# Nanobody substitutions against a TM0996/MTH895 family glutaredoxin-like protein

The target was a bacterial glutaredoxin-like protein of the TM0996/MTH895 family.

Target sequence: MEIKVLGPGCARCRQLEKDVRNLLGEINVATDLEKIEDMNEFAEYNVVVTPALVINGQVKMAGKVPTKGQLKEWIEEAANG

Starting nanobody, numbered sequentially along the chain: QVQLVESGGGLVQAGGSLRLSCAASGRTSDIIATGWFRQAQGKEREFVATIFWEDGYAYYTNSVKGRFTISRDDATNTVYLQMNSLKPEDTAIYYCAAMSVTLDSSSGKPRYPTYWGQGTQVTVSS

All structures and binding outcomes described here were predicted by computation rather than measured.

## CDR3 and the target's Val59–Ala62 strand

The first mutant, Ala98Thr/Tyr112Gly, ranked worse than the starting design and could not be placed reliably on the target. In the binder's CDR3, Tyr112 had rested against target Val59, Lys60, Met61 and Ala62, while Ala98 only grazed target Val48. Glycine removed the whole side chain covering that strand, a plausible cost, although the threonine may also have contributed.

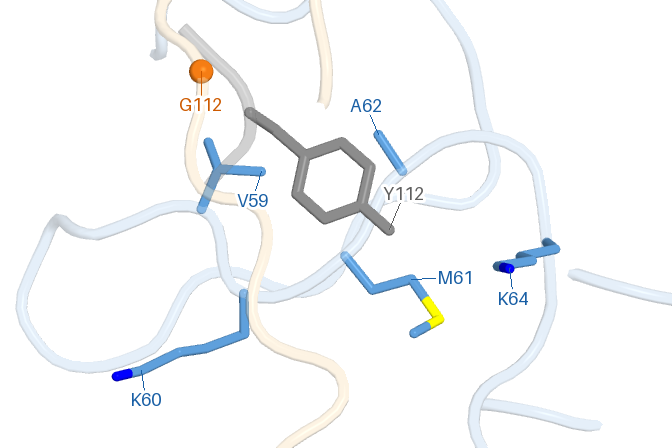
Tyr112Gly, laid onto the earlier pose beside target Val59–Ala62 and Lys64, with the old side chain gray, the new one orange and target residues blue. Each close-up shows one of several predicted models, with close polar atoms joined by dashes; only those that persist from model to model count as bonds in the text.

Ala97Ser/Tyr112Met was also inferior to the start by the score, with an uncertain binding mode. Binder Ala97 had made only marginal contact with target Val48. Methionine kept a hydrophobic side chain at 112, but a flexible chain may have been a poor substitute for a broad, rigid ring.

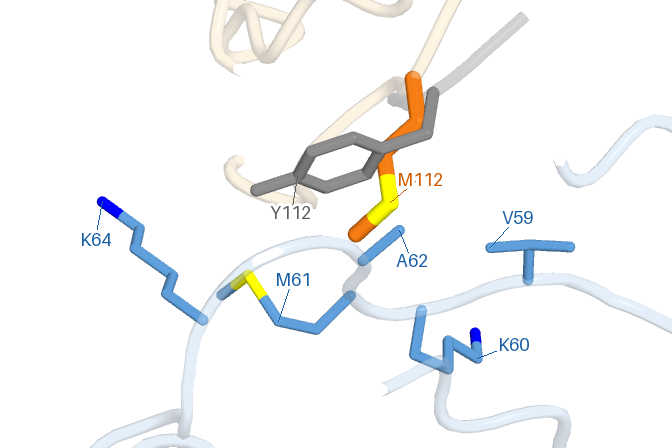
Tyr112Met beside target Val59–Ala62 and Lys64.

Ile32Val/Ala97Val/Lys109His/Tyr112Ile was computed to be unfavorable, and no dependable complex emerged. Besides replacing the tyrosine, it shortened CDR1 Ile32, which had touched target Val49, and enlarged Ala97. It also removed the lysine that formed salt bridges with target Glu73 and Glu77. Any of these could have mattered.

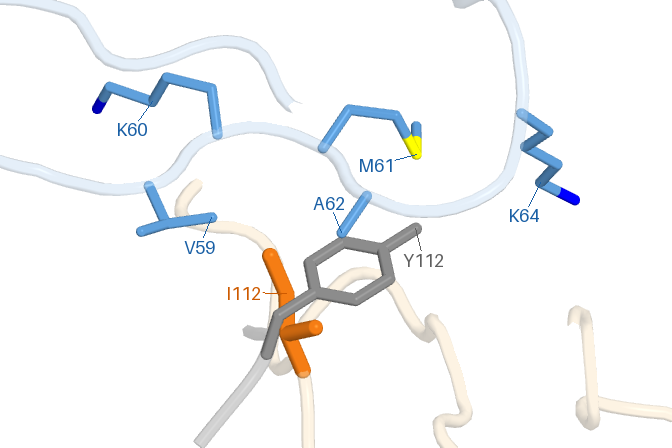
Tyr112Ile beside target Val59–Ala62 and Lys64.

## Around the target's Val48 and Val49

Tyr59Ser/Ala98Leu was expected to reduce affinity, and its orientation on the target was unresolved. CDR2 Tyr59 had lain against target Met39 and hydrogen-bonded to the backbone of Val48. Serine was probably too short for either role, while leucine added bulk at a position with little target contact.

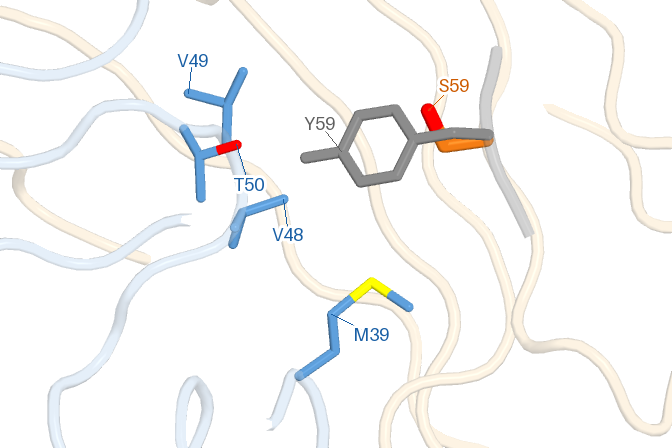
Tyr59Ser, laid onto the earlier pose near target Met39 and Val48–Thr50.

With Met99Phe/Arg111Asn, the modelled interaction got weaker and the placement became unreliable. CDR3 Met99 had nestled against target Val47, Val48 and Ala62, whereas Arg111 merely brushed Gln58. A rigid ring may have fitted poorly where methionine could bend, though its effect was not tested alone.

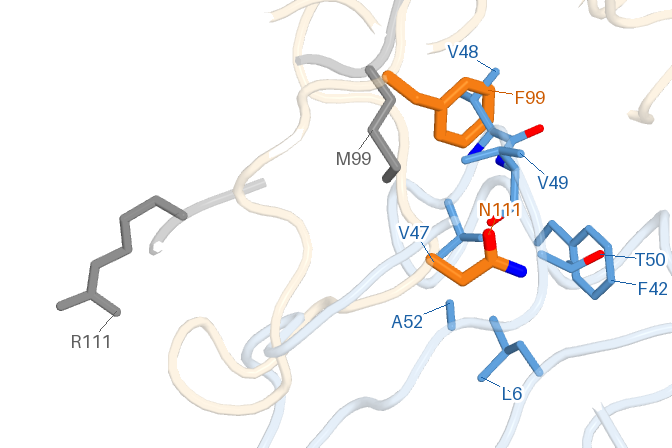
Met99Phe/Arg111Asn, laid onto the earlier pose near target Leu6, Phe42, Val47–Thr50 and Ala52.

Ile32Phe/Ala33Thr/Gly35Pro/Phe52Ser ranked worse and yielded no trustworthy arrangement. Binder Ile32, Ala33 and Phe52 had all contacted target Val49, so this hydrophobic cluster was reshaped from several sides at once. Proline at 35, where glycine had only skimmed target Val48, could also have strained the nanobody's backbone.

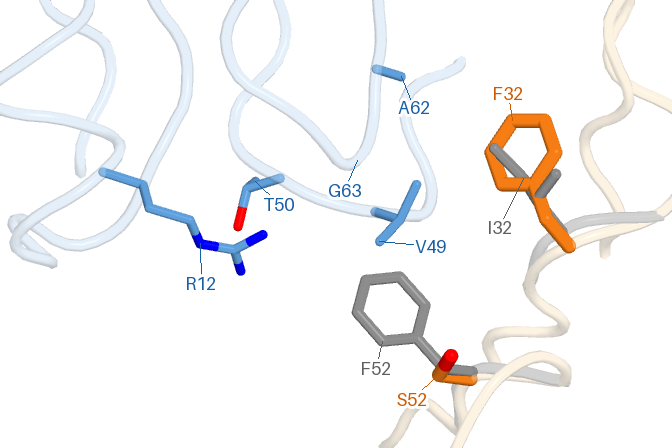
Ile32Phe and Phe52Ser, laid onto the earlier pose near target Arg12, Val49, Thr50, Ala62 and Gly63.

## CDR2 near the target's Arg12, with the CDR3 contacts

Phe52Arg/Thr114Val was computed to be favorable and became the running best. In CDR2, Arg52 kept the phenylalanine's contact with target Val49, hydrogen-bonded to the backbone of target Thr50 and lay against Arg12. That brought two positive charges together, but binder Glu54 and Asp55 gained salt bridges with Arg12, which may have offset the repulsion. Binder Ile32 also reached target Ala62.

In CDR3, Val114 still touched target Asn46 but lacked the threonine's hydrogen bond to its backbone. The binder also lost Trp116's hydrogen bond to Asn46, Glu46's contact with Asn40 and Thr50's nonpolar contact with Val48. The gains around CDR2 may have outweighed these losses, but neither substitution was isolated.

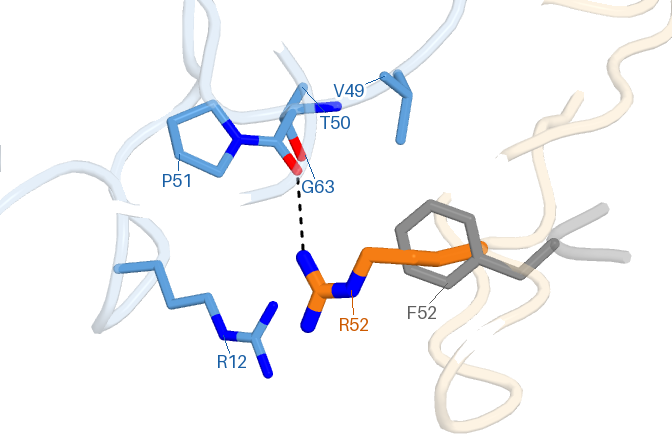
Phe52Arg with target Arg12, Val49–Pro51 and Gly63.

Met99Val/Tyr112Thr ranked far worse than the new running best, and the complex was poorly defined. Binder Met99 had reached target Val47 and Ala62, and Tyr112 had covered the Val59–Ala62 strand. Short, branched side chains probably could not span either gap.

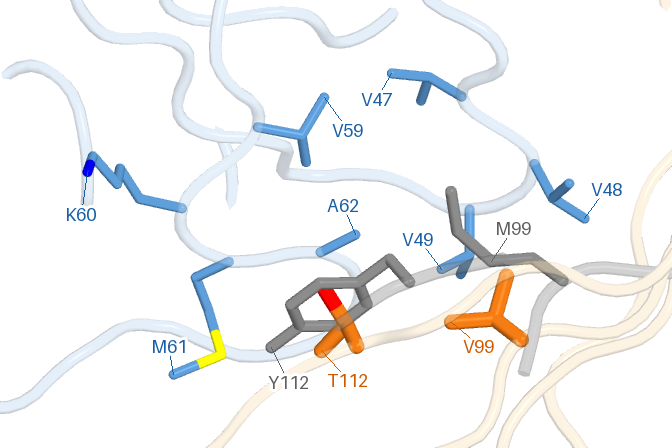
Met99Val and Tyr112Thr near target Val47–Val49 and Val59–Ala62.

Arg52Ile/Met99Lys/Pro110Gln/Tyr112Thr was likewise far inferior by the score, with no credible placement. Isoleucine could not supply the arginine's hydrogen bond to target Thr50, lysine brought charge to a site beside Val47 and Ala62, and the ring at 112 was again missing. Binder Pro110 had hardly contacted target Lys60. The individual effects could not be separated.

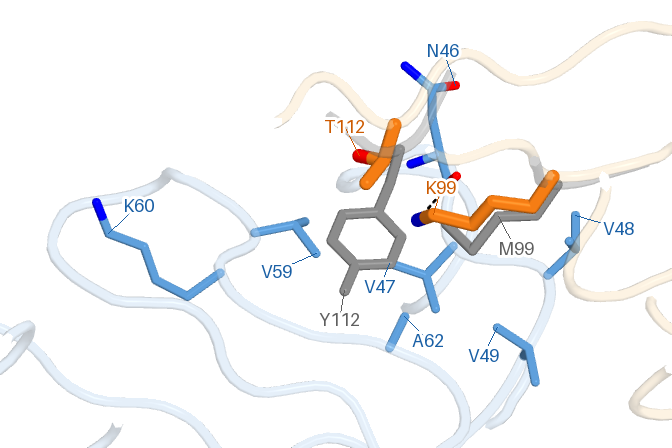
Met99Lys and Tyr112Thr near target Asn46–Val49, Val59, Lys60 and Ala62.

Arg52Glu/Glu54Asp was expected to reduce affinity and left the binding mode in doubt. On charge alone, an acid at 52 would have suited target Arg12. However, glutamate could not donate a hydrogen bond as arginine could, and it added negative charge beside the binder's acids at 54 and 55. The second substitution also shortened a salt-bridge partner of Arg12.

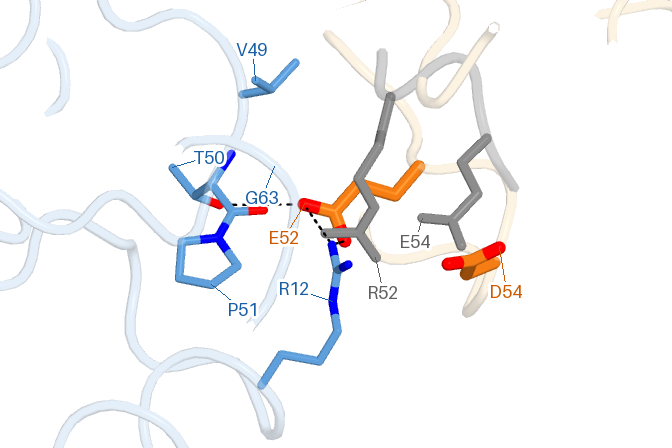
Arg52Glu and Glu54Asp near target Arg12, Val49–Pro51 and Gly63.

## CDR3 beside the target's Asn46–Val49 loop

Ala98Gln alone was computed to be unfavorable, and the nanobody's position became uncertain. The alanine had made only glancing contact with target Val48, so lost contacts did not explain the result. Together with the earlier threonine and leucine mutants, it suggested that the binder had little room for a larger residue at 98.

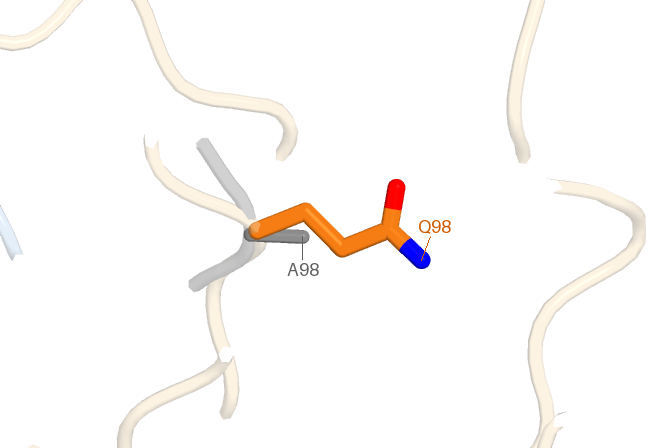
Ala98Gln, laid onto the earlier pose, with no target residue close enough to be drawn.

Met99Gln strengthened the modelled interaction and joined the running best. The methionine's contacts with target Val47 and Ala62 gave way to hydrogen bonds with the backbone of Asn46 and Val48, plus contact with Val49. Binder Tyr57 also gained contact with target Cys10. This lone substitution suggested that the loop, although rich in valine, offered backbone groups best met by a neutral amide of about methionine's length.

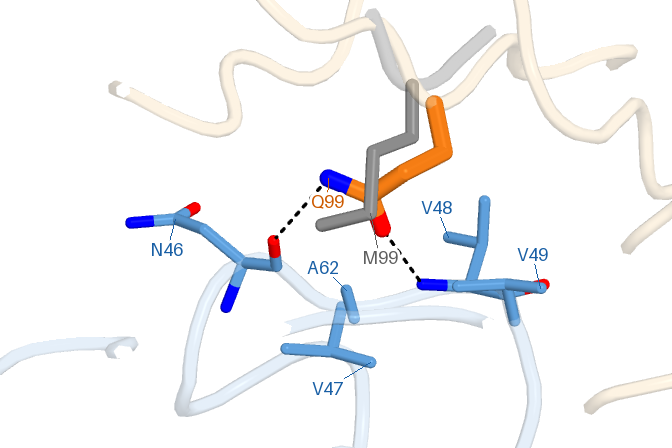
Met99Gln with target Asn46–Val49 and Ala62.

Val114Trp ranked worse. The tryptophan retained the valine's contacts with target Asn46 and Val48 and added Val47. Elsewhere, binder Gln99 lost contact with target Val49, and Arg52 lost a contact it had by then made with Gly63. The bulky ring may have nudged the nanobody out of its better fit.

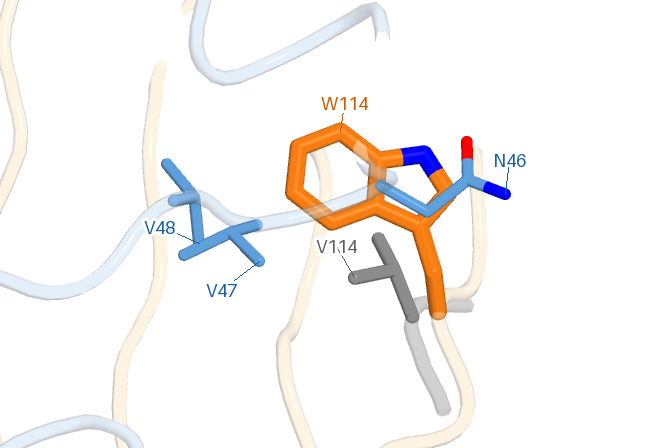
Val114Trp with target Asn46–Val48.

## CDR1 and CDR3 around the target's Ala62

Ile32Val/Tyr112Gly was expected to reduce affinity greatly. Gly112 made no persistent target contact where tyrosine had covered Val59, Met61 and Ala62, and the shorter residue at binder position 32 touched Val49 instead of Ala62. Binder Pro110 picked up target Met61, but Gln99 lost its hydrogen bond to Asn46 and Arg52 left Gly63. Uncovering the strand was the likelier cause, apparently with effects on neighboring contacts.

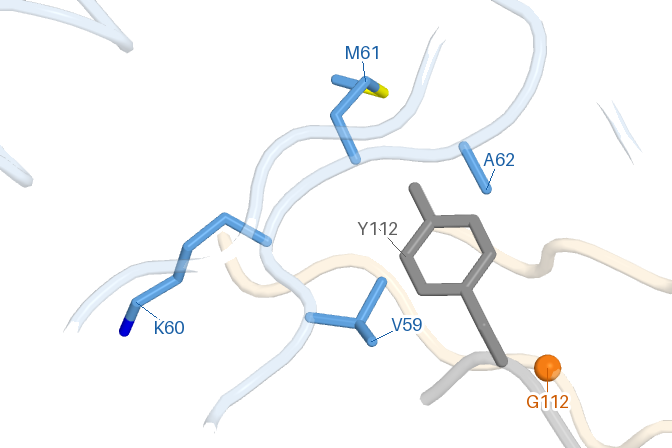
Tyr112Gly beside target Val59–Ala62.

Ala33Met/Tyr112Gln was far inferior by the score and could not be positioned with confidence. Methionine may have crowded target Val49, which the small CDR1 alanine already touched. Glutamine at 112 offered a polar amide to a largely nonpolar patch, so either substitution could have been costly.

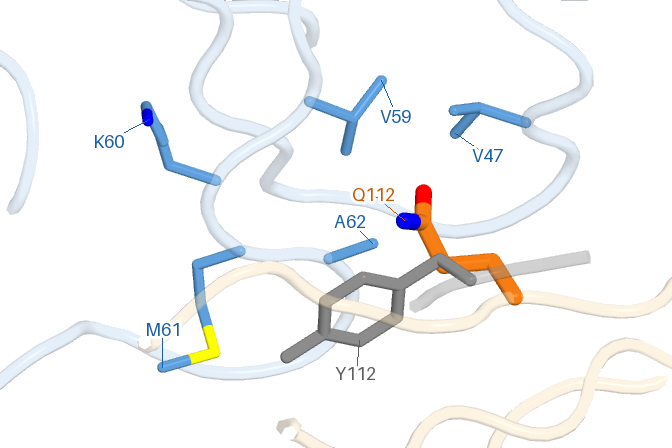
Tyr112Gln near target Val47 and Val59–Ala62.

## CDR2 and CDR3 from the target's Met39 to Ala62

Glu54Asp/Tyr59Phe/Val101Ala/Pro110Ala was expected to enhance affinity and became the running best. Binder Asp54 preserved the salt bridge with target Arg12, and Phe59 kept the contacts that tyrosine by then made with Pro8 and Met39. CDR3 positions 101 and 110 had no lasting target contact before or after. Binder Gln99 gained nonpolar contact with target Val48, while Arg52 lost Gly63.

These small shifts did not clearly explain the gain or single out a substitution. They did show that Asp54 could be accommodated, making Arg52Glu the likelier problem in the earlier pair.

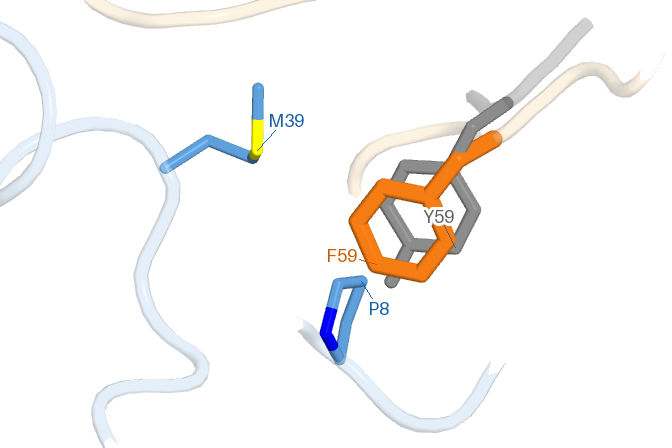
Tyr59Phe with target Pro8 and Met39.

Phe59Ile ranked about the same, so the running best kept phenylalanine. Isoleucine maintained the contacts with target Pro8 and Met39 and added Thr50. This patch appeared to accept a sizeable hydrophobic side chain whether or not it was aromatic.

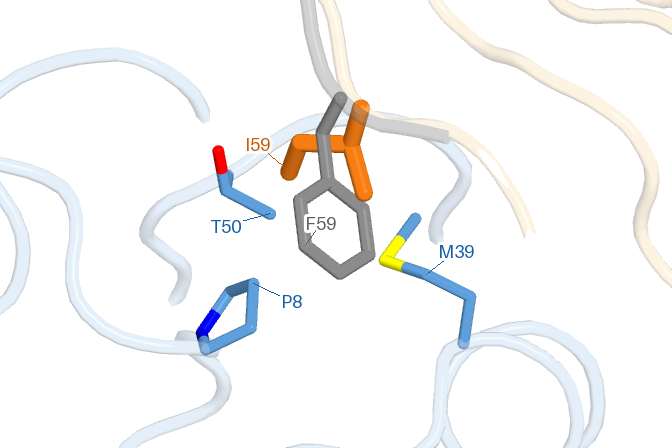
Phe59Ile with target Pro8, Met39 and Thr50.

Thr50Asn/Tyr112Arg was computed to be unfavorable. In CDR2, Asn50 retained the threonine's hydrogen bond to the backbone of target Val48. Arg112 made a backbone hydrogen bond with target Asn46 but gave up Val59, Met61 and Ala62. Binder Val114 gained contact with target Val48, yet Ile32 lost Ala62, and Gln99 lost both its hydrogen bond to Asn46 and its nonpolar contact with Val48. The new polar contact probably did not compensate for leaving the strand bare.

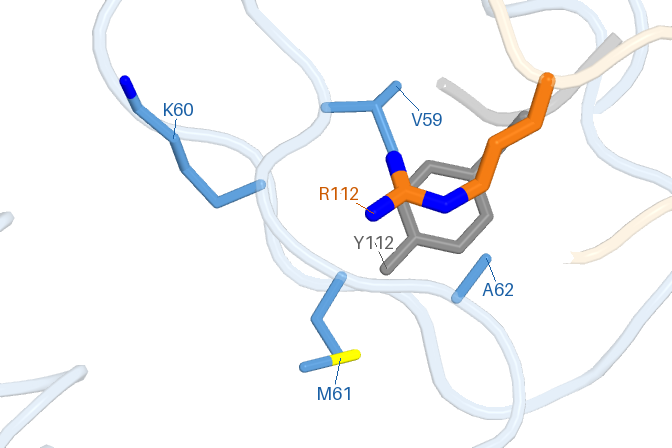
Tyr112Arg beside target Val59–Ala62.

## The interface as a whole

The best design overall carried Phe52Arg/Glu54Asp/Tyr59Phe/Met99Gln/Val101Ala/Pro110Ala/Thr114Val. It ranked far better than the start, and its predicted interface was moderately confident.

Final sequence: QVQLVESGGGLVQAGGSLRLSCAASGRTSDIIATGWFRQAQGKEREFVATIRWDDGYAFYTNSVKGRFTISRDDATNTVYLQMNSLKPEDTAIYYCAAQSATLDSSSGKARYPVYWGQGTQVTVSS

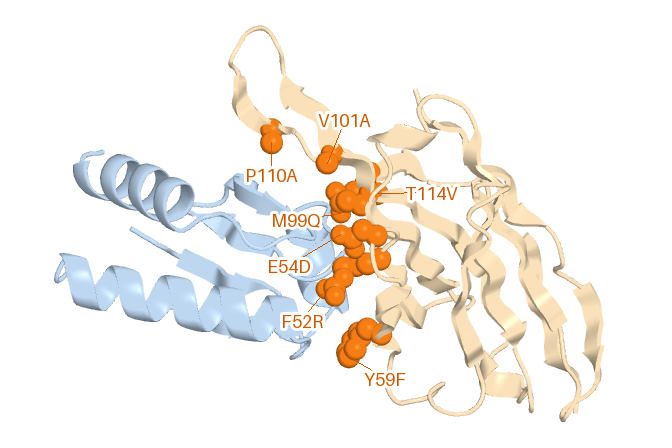
The final complex, with the target pale blue, the binder pale orange and side chains that differ from the start shown as orange spheres.

The predictions favored hydrogen bonds to the target's loop backbone, surrounded by hydrophobic contacts. Binder Gln99 bonded to target Asn46 and Val48, Thr50 to Val48, and Arg52 to target Thr50. Of these, the neutral amide at 99 had the most direct support. Acids at binder positions 54 and 55 paired with target Arg12, with either glutamate or aspartate serving at 54.

On the nonpolar surfaces, the predictions favored keeping binder Tyr112 over target Val59, Met61 and Ala62. Every mutant that replaced it ranked lower, although each carried other substitutions. Phenylalanine or isoleucine at binder position 59 suited target Pro8 and Met39. The binder's Ile32 against Ala62, Ala33 against Val49, Phe37 against Val48, Phe47 against Met39, Tyr57 against Cys10 and Val114 against Asn46 completed the surface.

The clearest changes to avoid were glutamine at binder position 98 and tryptophan at 114, each computed to be unfavorable alone. The combined mutants also argued, less directly, against replacing Tyr112, enlarging Ala33, shrinking position 59 to serine, or putting an acid at 52 simply to match the charge of target Arg12.